A tyrosine, with its broad aromatic ring and polar tip, sat on a helix of the target, the polymerase beta nucleotidyltransferase domain-containing protein from an unclassified member of the Parcubacteria group. Nearby lay charged and hydrophobic side chains and the strands of a beta sheet.

The target sequence was: MLNLNKVKPKIEEMAKKYNLNFMVVFGSRISGLVHKKSDVDLAYSAKRPLDYQKEYELICELRRVLNLEPKVEIELVNLDNAPPLLSKEVAFKGKLLAEITPRSFVYFQLYAFKLFVEAKPLFALRDKFIAQNL

The starting binder, a nanobody of 121 residues, was: QVQLQESGGGVVGPGGSLRLACAFSGRTDSILRSAWFRQTPGEERDFVAAIEWKDDGASYGDFVEGRFTITRDNAKNTVNLQMNFLKPEDTADYYCAAKAKHRPSTNYHYWGQGTQVTVSS

Folding the sequences together gives this model.
């Protein structure tokens, strides 16, 4: 069983080491308890892009901190490149694990909301077109 | 689904050269980036080199020190690692890996089985 309160201090240390703004858990893991055999969805924002070695090292350190079994995969999302729908999911359904840059998560939530609002006219137009062709 | 198969590993003396190849099959149009990693027993995998499939941009781990070159042959669906001036500390299992376009994760989603490189002293 993963206890988020026990791991938060270690995740904060990692977030500082990797120059992250924040880290969030999302998806089915919102309850704060995660089975060691279930995949884990995590997301981050970084002050600077991580090089490929640092990306891999971050995943490995997260596995150790979370004490995951070898078969459990971490799905680690870089929010700087995430599509709008995924950004919305993380922003509004995710749970903050660490925040290094003050207020960075709320600014991300505002940005994700803006992206969603800007996409709504396109979704409405698509839905209108579909309805007209029924 | 993408399948990866490494080849070209073997035994070489110090200062020697080897050329590793990673053959890709399946839905290779879904690949964003491919990479080489290496691992010695009891240690974590080390990043060796990566190549972006969009523009063939290459990146290398610090220990490479200009000795290795990663290239991609689009016609053959292979990614190659030319390894020159090999040292005993380059002895490891070498794995190729690939990251998919349509998954937002930073993970490498496809892995080969590995090929052994041994640099005998």
């Amino acid at each position: 069983m993963l206890n988020l309160n026990k791991v938060k201090p270690k995740i904060e240390e990692m977030a500082k080491k990797y120059n992250l703004n924040f880290m969030v858990v999302f998806g089915s893991r919102i309850s704060g308890l995660v089975h060691k055999k279930s995949d884990v969805d995590l997301a981050y924002s970084a002050k600077r892009p991580l090089d490929y070695q640092k990306e891999y090292e971050l995943i490995c350190e997260l596995r150790r901190v979370l004490n995951l079994e070898p078969k459990v995969e971490i799905e680690l999302v870089n929010l700087d490149n995430a599509p709008p729908l995924l950004s919305k999911e993380v922003a509004f359904k995710g749970k903050l694990l660490a925040e290094i840059t003050p207020r960075s998560f709320v600014y991300f939530q505002l940005y994700a909301f803006k992206l969603f609002v800007e996409a709504k006219p396109l979704f409405a137009l698509r839905d209108k077109f579909i309805a007209q062709n029924l | 689904q993408v399948q990866l198969q490494e080849s070209g590993g073997g035994v070489v003396g110090p200062g020697g050269s080897l050329r590793l190849a990673c053959a890709f099959s399946g839905r290779t149009d879904s690949i964003l980036r491919s990479a080489w990693f290496r691992q010695t027993p009891g240690e974590e995998r080390d990043f060796v080199a990566a190549i972006e499939w969009k523009d063939d941009g290459a990146s290398y781990g610090d220990f490479v020190e200009g000795r290795f070159t990663i290239t991609r042959d689009n016609a053959k669906n292979t990614v190659n690692l030319q390894m020159n001036f090999l040292k005993p500390e380059d002895t490891a299992d070498y794995y190729c890996a690939a990251k998919a376009k349509h998954r937002p994760s930073t993970n490498y989603h496809y892995w080969g089985q590995g090929t052994q490189v041994t640099v005998s002293s």

Numbering ran sequentially along each chain, with no antibody scheme, which made that tyrosine Tyr52. All structures and outcomes here were computed predictions, and none was checked by experiment. Each candidate was made from the best design so far, called the template, and compared with it. The first template, the starting nanobody, had no reliable modelled position on the target.

Following p.Ser59Trp in CDR2 and p.Asn107Val in CDR3, the first candidate was predicted to bind less tightly. Both mutations traded a small polar side chain for a hydrophobic one. Neither design settled into a trustworthy pose, so no contact could explain the decline.

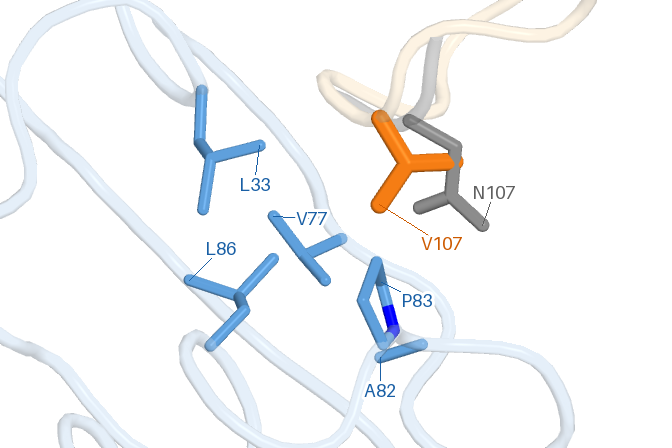
The site of p.Asn107Val, with the old binder laid onto the new pose, showing the old side chain in gray, the new in orange, and target Leu33, Val77, Ala82, Pro83 and Leu86 in blue. Dashes in these pictures mark polar contacts in a single prediction; a bond that most other predictions lack is treated as absent in the text.

It seemed that p.Thr106Arg, placed in the template's CDR3, was unfavorable to predicted binding. A long cationic side chain replaced a short branched one, but the binder's placement remained uncertain, and so did the cause.

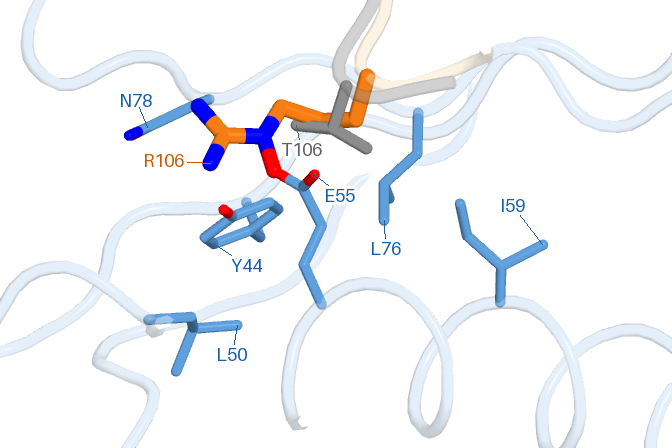
The mutation p.Thr106Arg among target Tyr44, Leu50, Glu55, Ile59, Leu76 and Asn78.

Together, p.Ser59Ile in CDR2 and p.Pro104Asp in CDR3 shifted computed binding unfavorably. Removing a proline can loosen a loop, but without a dependable structure neither mutation could be blamed. The starting design remained the template.

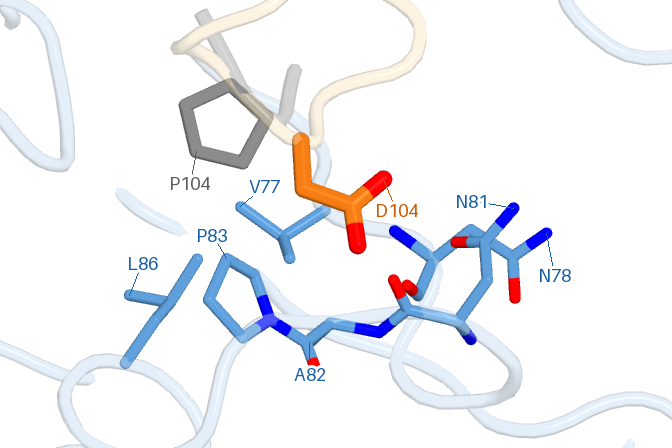
The mutation p.Pro104Asp near target Val77, Asn78, Pro83 and Leu86.

With p.Arg33Lys in CDR1 and p.Ser105Asn in CDR3, the binder was expected to hold the target less tightly. These were conservative exchanges, preserving a positive charge and a polar group, and again no credible interface emerged to interpret.

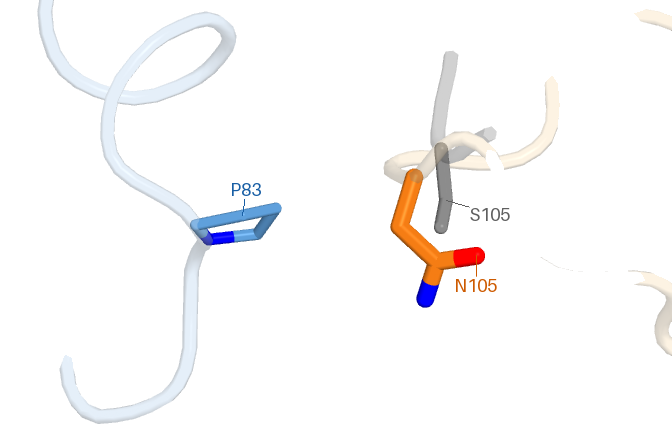
The mutation p.Ser105Asn beside target Pro83, with the old binder laid onto the new pose.

The pair p.Glu52Pro in CDR2 and p.Lys99Arg in CDR3 appeared favorable to modelled binding. The nanobody now took a definite position, with its Pro52 resting against target Tyr52 and its Arg99 forming a salt bridge with target Glu55. A proline ring suits an aromatic face, and arginine offers a carboxylate more hydrogen bond donors than lysine does. Either or both could have mattered, and both were carried into the new template.

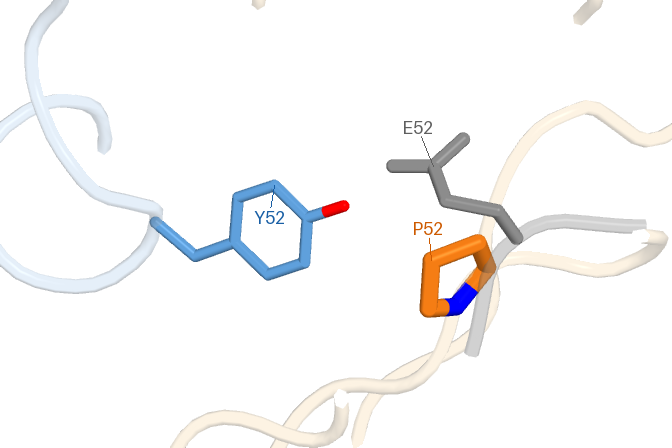
The mutation p.Glu52Pro beside target Tyr52.

Placed in this template, p.Arg33Trp shifted predicted binding sharply for the worse. The binder's Arg33 had lain against target Tyr52 while pairing with target Glu55, and with tryptophan the pose became uncertain. The lost charge, the bulky indole, or both may have been responsible.

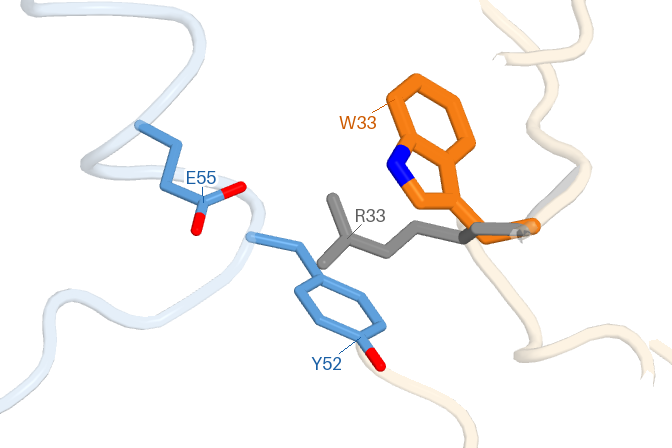
The mutation p.Arg33Trp near target Tyr52 and Glu55, with the candidate laid onto the template's pose.

Following p.Pro52Ile, the binder was predicted to bind far less tightly. Proline had touched target Tyr52, whereas the isoleucine candidate could not be placed reliably. Hydrophobicity alone was apparently insufficient here, which suggested a need for proline's compact shape or its restraint of the CDR2 backbone.

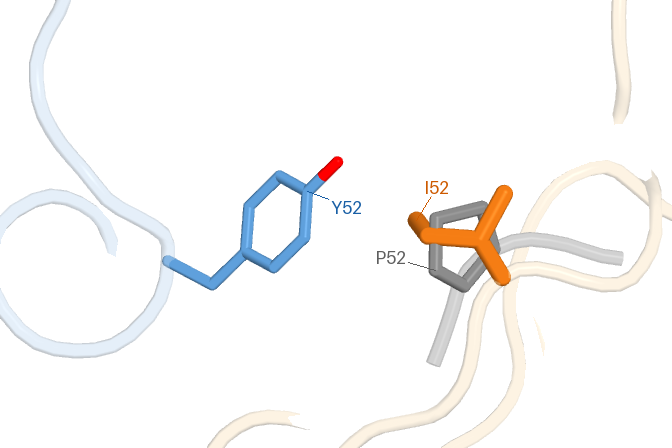
The mutation p.Pro52Ile beside target Tyr52.

It seemed that p.Pro52Leu, p.Ser59Glu and p.Tyr108Asp were together highly unfavorable to computed binding. The binder's Pro52 and Ser59 had both leaned on target Tyr52, and its Tyr108 in CDR3 had grazed it. With all three neighbours changed, two of them to acids, no convincing pose survived. The result echoed that of isoleucine at position 52, although leucine's share was not isolated.

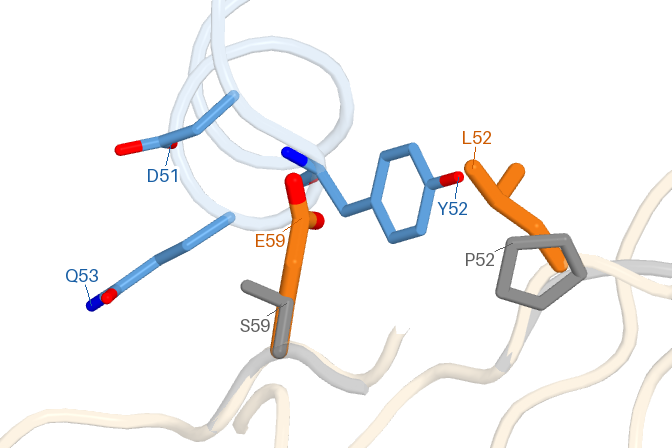
The mutations p.Ser59Glu and p.Pro52Leu near target Asp51, Tyr52 and Gln53, with the candidate laid onto the template's pose.

Introduced into the template, p.Thr106Ile shifted predicted binding strongly for the better. The threonine had rested on target Glu55 and hydrogen bonded to the backbone of target Leu76 through both its main chain and its hydroxyl. Isoleucine kept the main-chain bond and nestled among target Tyr44, Glu55, Ile59 and Leu76. Filling this largely hydrophobic pocket probably outweighed the loss of the hydroxyl's bond and of the salt bridge from binder Arg99 to target Glu55. This candidate became the template.

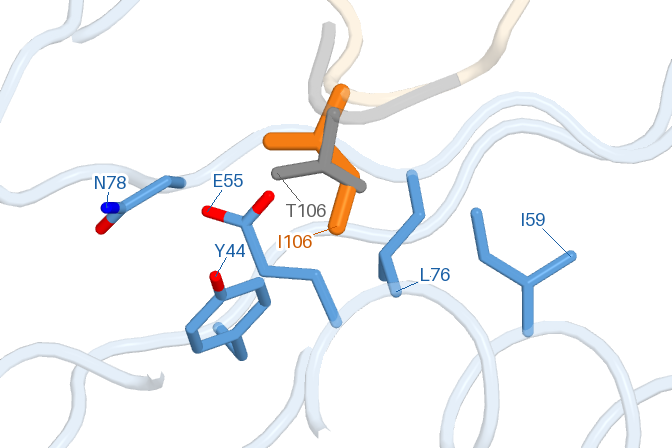
The mutation p.Thr106Ile among target Tyr44, Glu55, Ile59, Leu76 and Asn78.

After p.Ala50His, p.Arg103Lys and p.Asn107Ser, the binder was expected to bind much less tightly. In CDR2, His50 met target Tyr52 as alanine had, but the binder's Pro52 and Ser59 lost touch with that tyrosine, perhaps through crowding. In CDR3, Lys103 failed to keep arginine's salt bridge with target Glu75. Ser107 retained asparagine's hydrogen bond to the backbone of target Ile74, while losing the one to Leu76 and the contact with Glu75. Any of these losses could have contributed.

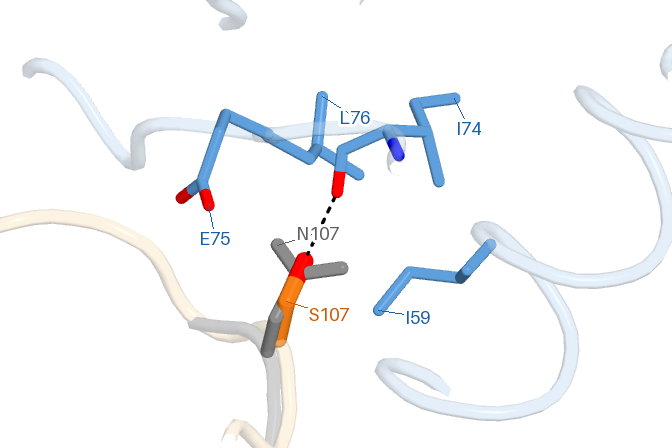
The mutation p.Asn107Ser near target Ile59, Ile74, Glu75 and Leu76.

The mutation p.Asp56Gly seemed inconsequential for modelled binding. Neither residue at this CDR2 position made a lasting contact with the target, which fitted the lack of effect. The template kept its aspartate.

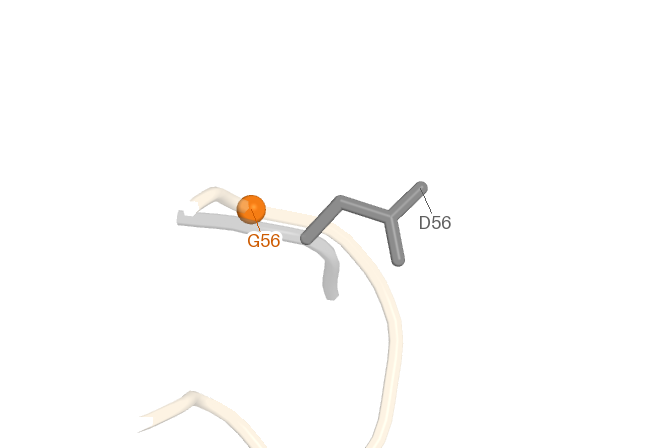
The mutation p.Asp56Gly, with no target residue close enough to draw.

Combined, p.Arg33Val, p.Lys54Glu and p.Gly57Lys shifted computed binding favorably. The binder's Val33 stayed against target Tyr52, and its Arg99 took over from Arg33 as the partner of target Glu55. In CDR2, position 54 had no steady contact before or after, and Lys57 gave up glycine's faint touch on target Tyr52. In the framework, Phe47 gained packing against target Tyr56 and Asp62 a hydrogen bond to target Gln53, while in CDR3 Arg103 lost its salt bridge to target Glu75. A smaller residue 33 may have let the binder settle differently, but no single mutation could be credited. All three entered the template.

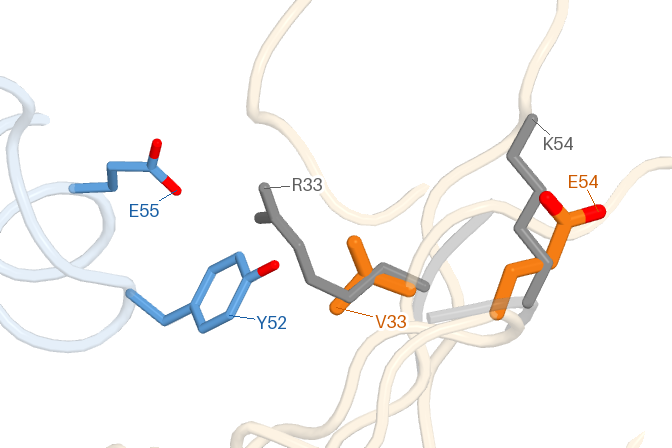
The mutations p.Arg33Val and p.Lys54Glu, with target Tyr52 and Glu55.

Following p.Val33Tyr and p.Ser59Glu, the binder was predicted to bind less tightly. Both new residues still touched target Tyr52 and added hydrogen bonds to it, Glu59 to its backbone. However, Glu59 also brought a negative charge close to target Asp51. The binder's Pro52 left target Tyr52, and its Arg45 and Phe47 lost their respective hydrogen bond and packing with target Tyr56. Repulsion and crowding plausibly outweighed the gains, which included binder Glu44 lying against target Arg64 and binder Arg103 pairing again with target Glu75.

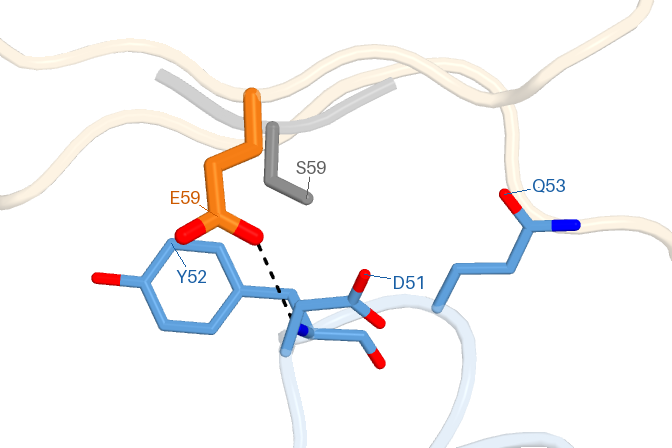
The mutation p.Ser59Glu near target Asp51, Tyr52 and Gln53.

It appeared that p.Val33Trp, placed in the template, was very unfavorable to predicted binding. Valine's contact with target Tyr52 gave way to an unresolved pose. This time the mutation removed no charge, so excess bulk became the likelier explanation for both tryptophan results at this position.

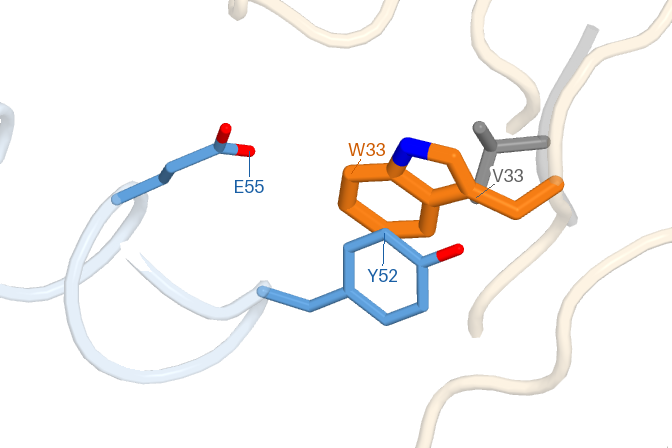
The mutation p.Val33Trp near target Tyr52 and Glu55.

The set p.Ser59Asn, p.Ile106Ala and p.Tyr108Ile moved modelled binding far in the unfavorable direction. The binder's Ala106 preserved the main-chain bond with target Leu76 but none of isoleucine's packing. Its Asn59 traded serine's packing on target Tyr52 for a hydrogen bond to that residue's backbone and contact with target Asp51, and its Ile108 no longer brushed Tyr52. In the framework, Phe47 parted from target Tyr56 and Asp62 lost its bonds to target Gln53. The emptied pocket was a likely cause, though it was not tested alone.

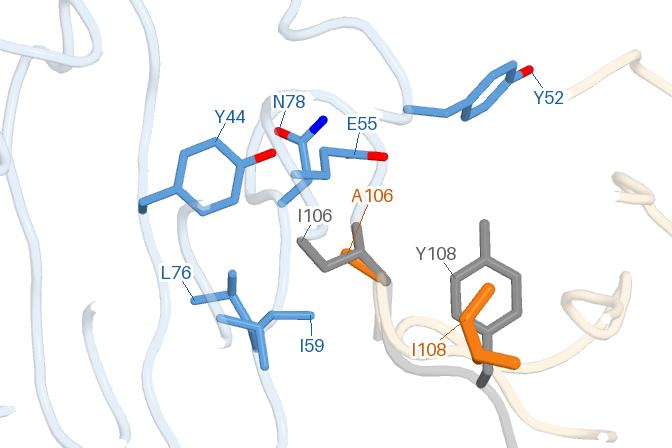
The mutations p.Ile106Ala and p.Tyr108Ile, with target Tyr44, Tyr52, Glu55, Ile59 and Leu76.

With p.Ser34Ala in CDR1, the binder was expected to bind about as tightly as the template. Despite lying next to binder Val33, neither serine nor alanine engaged the target consistently, and the mutation was not retained.

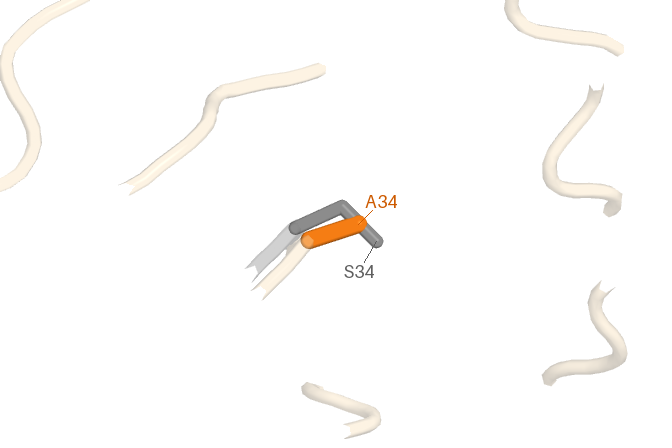
The mutation p.Ser34Ala, with no target residue near enough to show.

It seemed that p.Ala100Leu in CDR3 made little difference to computed binding. Neither side chain held a stable contact with the target. Elsewhere, binder Glu44 gained packing against target Arg64 without evident benefit, and the template stayed unchanged.

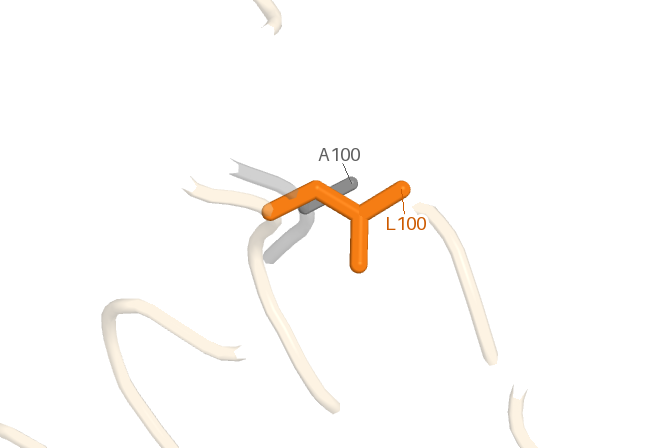
The mutation p.Ala100Leu, with no target residue within drawing range.

The best design overall thus carried p.Arg33Val, p.Glu52Pro, p.Lys54Glu, p.Gly57Lys, p.Lys99Arg and p.Thr106Ile. It was predicted to bind far better than the starting nanobody, through a confidently modelled interface.

Its sequence was: QVQLQESGGGVVGPGGSLRLACAFSGRTDSILVSAWFRQTPGEERDFVAAIPWEDDKASYGDFVEGRFTITRDNAKNTVNLQMNFLKPEDTADYYCAARAKHRPSINYHYWGQGTQVTVSS

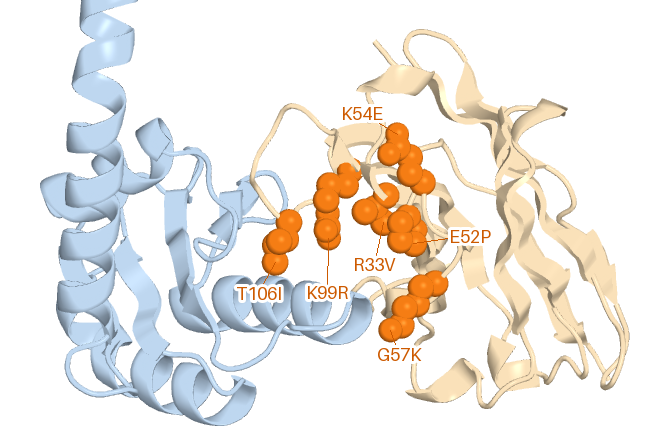
The whole final complex, with the target in pale blue, the binder in pale orange, and the side chains that differ from the start as orange spheres.

Taken together, the predictions favored a binder that surrounded target Tyr52 with compact side chains, namely Val33, Ala50, Pro52 and Ser59, joined by Phe47 and by an Arg99 that also paired with target Glu55. The clearest single gain came from binder Ile106, a branched hydrophobic residue set among target Tyr44, Ile59 and Leu76. Beside it, binder Asn107 bonded to the backbone of target Ile74 and Leu76, Ser105 bonded to target Glu75, and Pro104 lay against target Leu86. The framework supplied further contacts, untested by mutation, with Phe37, Arg45 and Phe47 at target Tyr56, Asp62 at target Gln53, and Glu44 paired with target Arg64.

The predictions were indifferent to the single mutations at binder positions 34, 56 and 100. They disfavored large aromatics at 33, isoleucine in place of Pro52, and arginine at 106. On the weaker evidence of combined mutations, they also argued against enlarging the binder's Ala50, shortening its Ile106 or Asn107, and replacing its Ser59, for instance with an acid that would face target Asp51.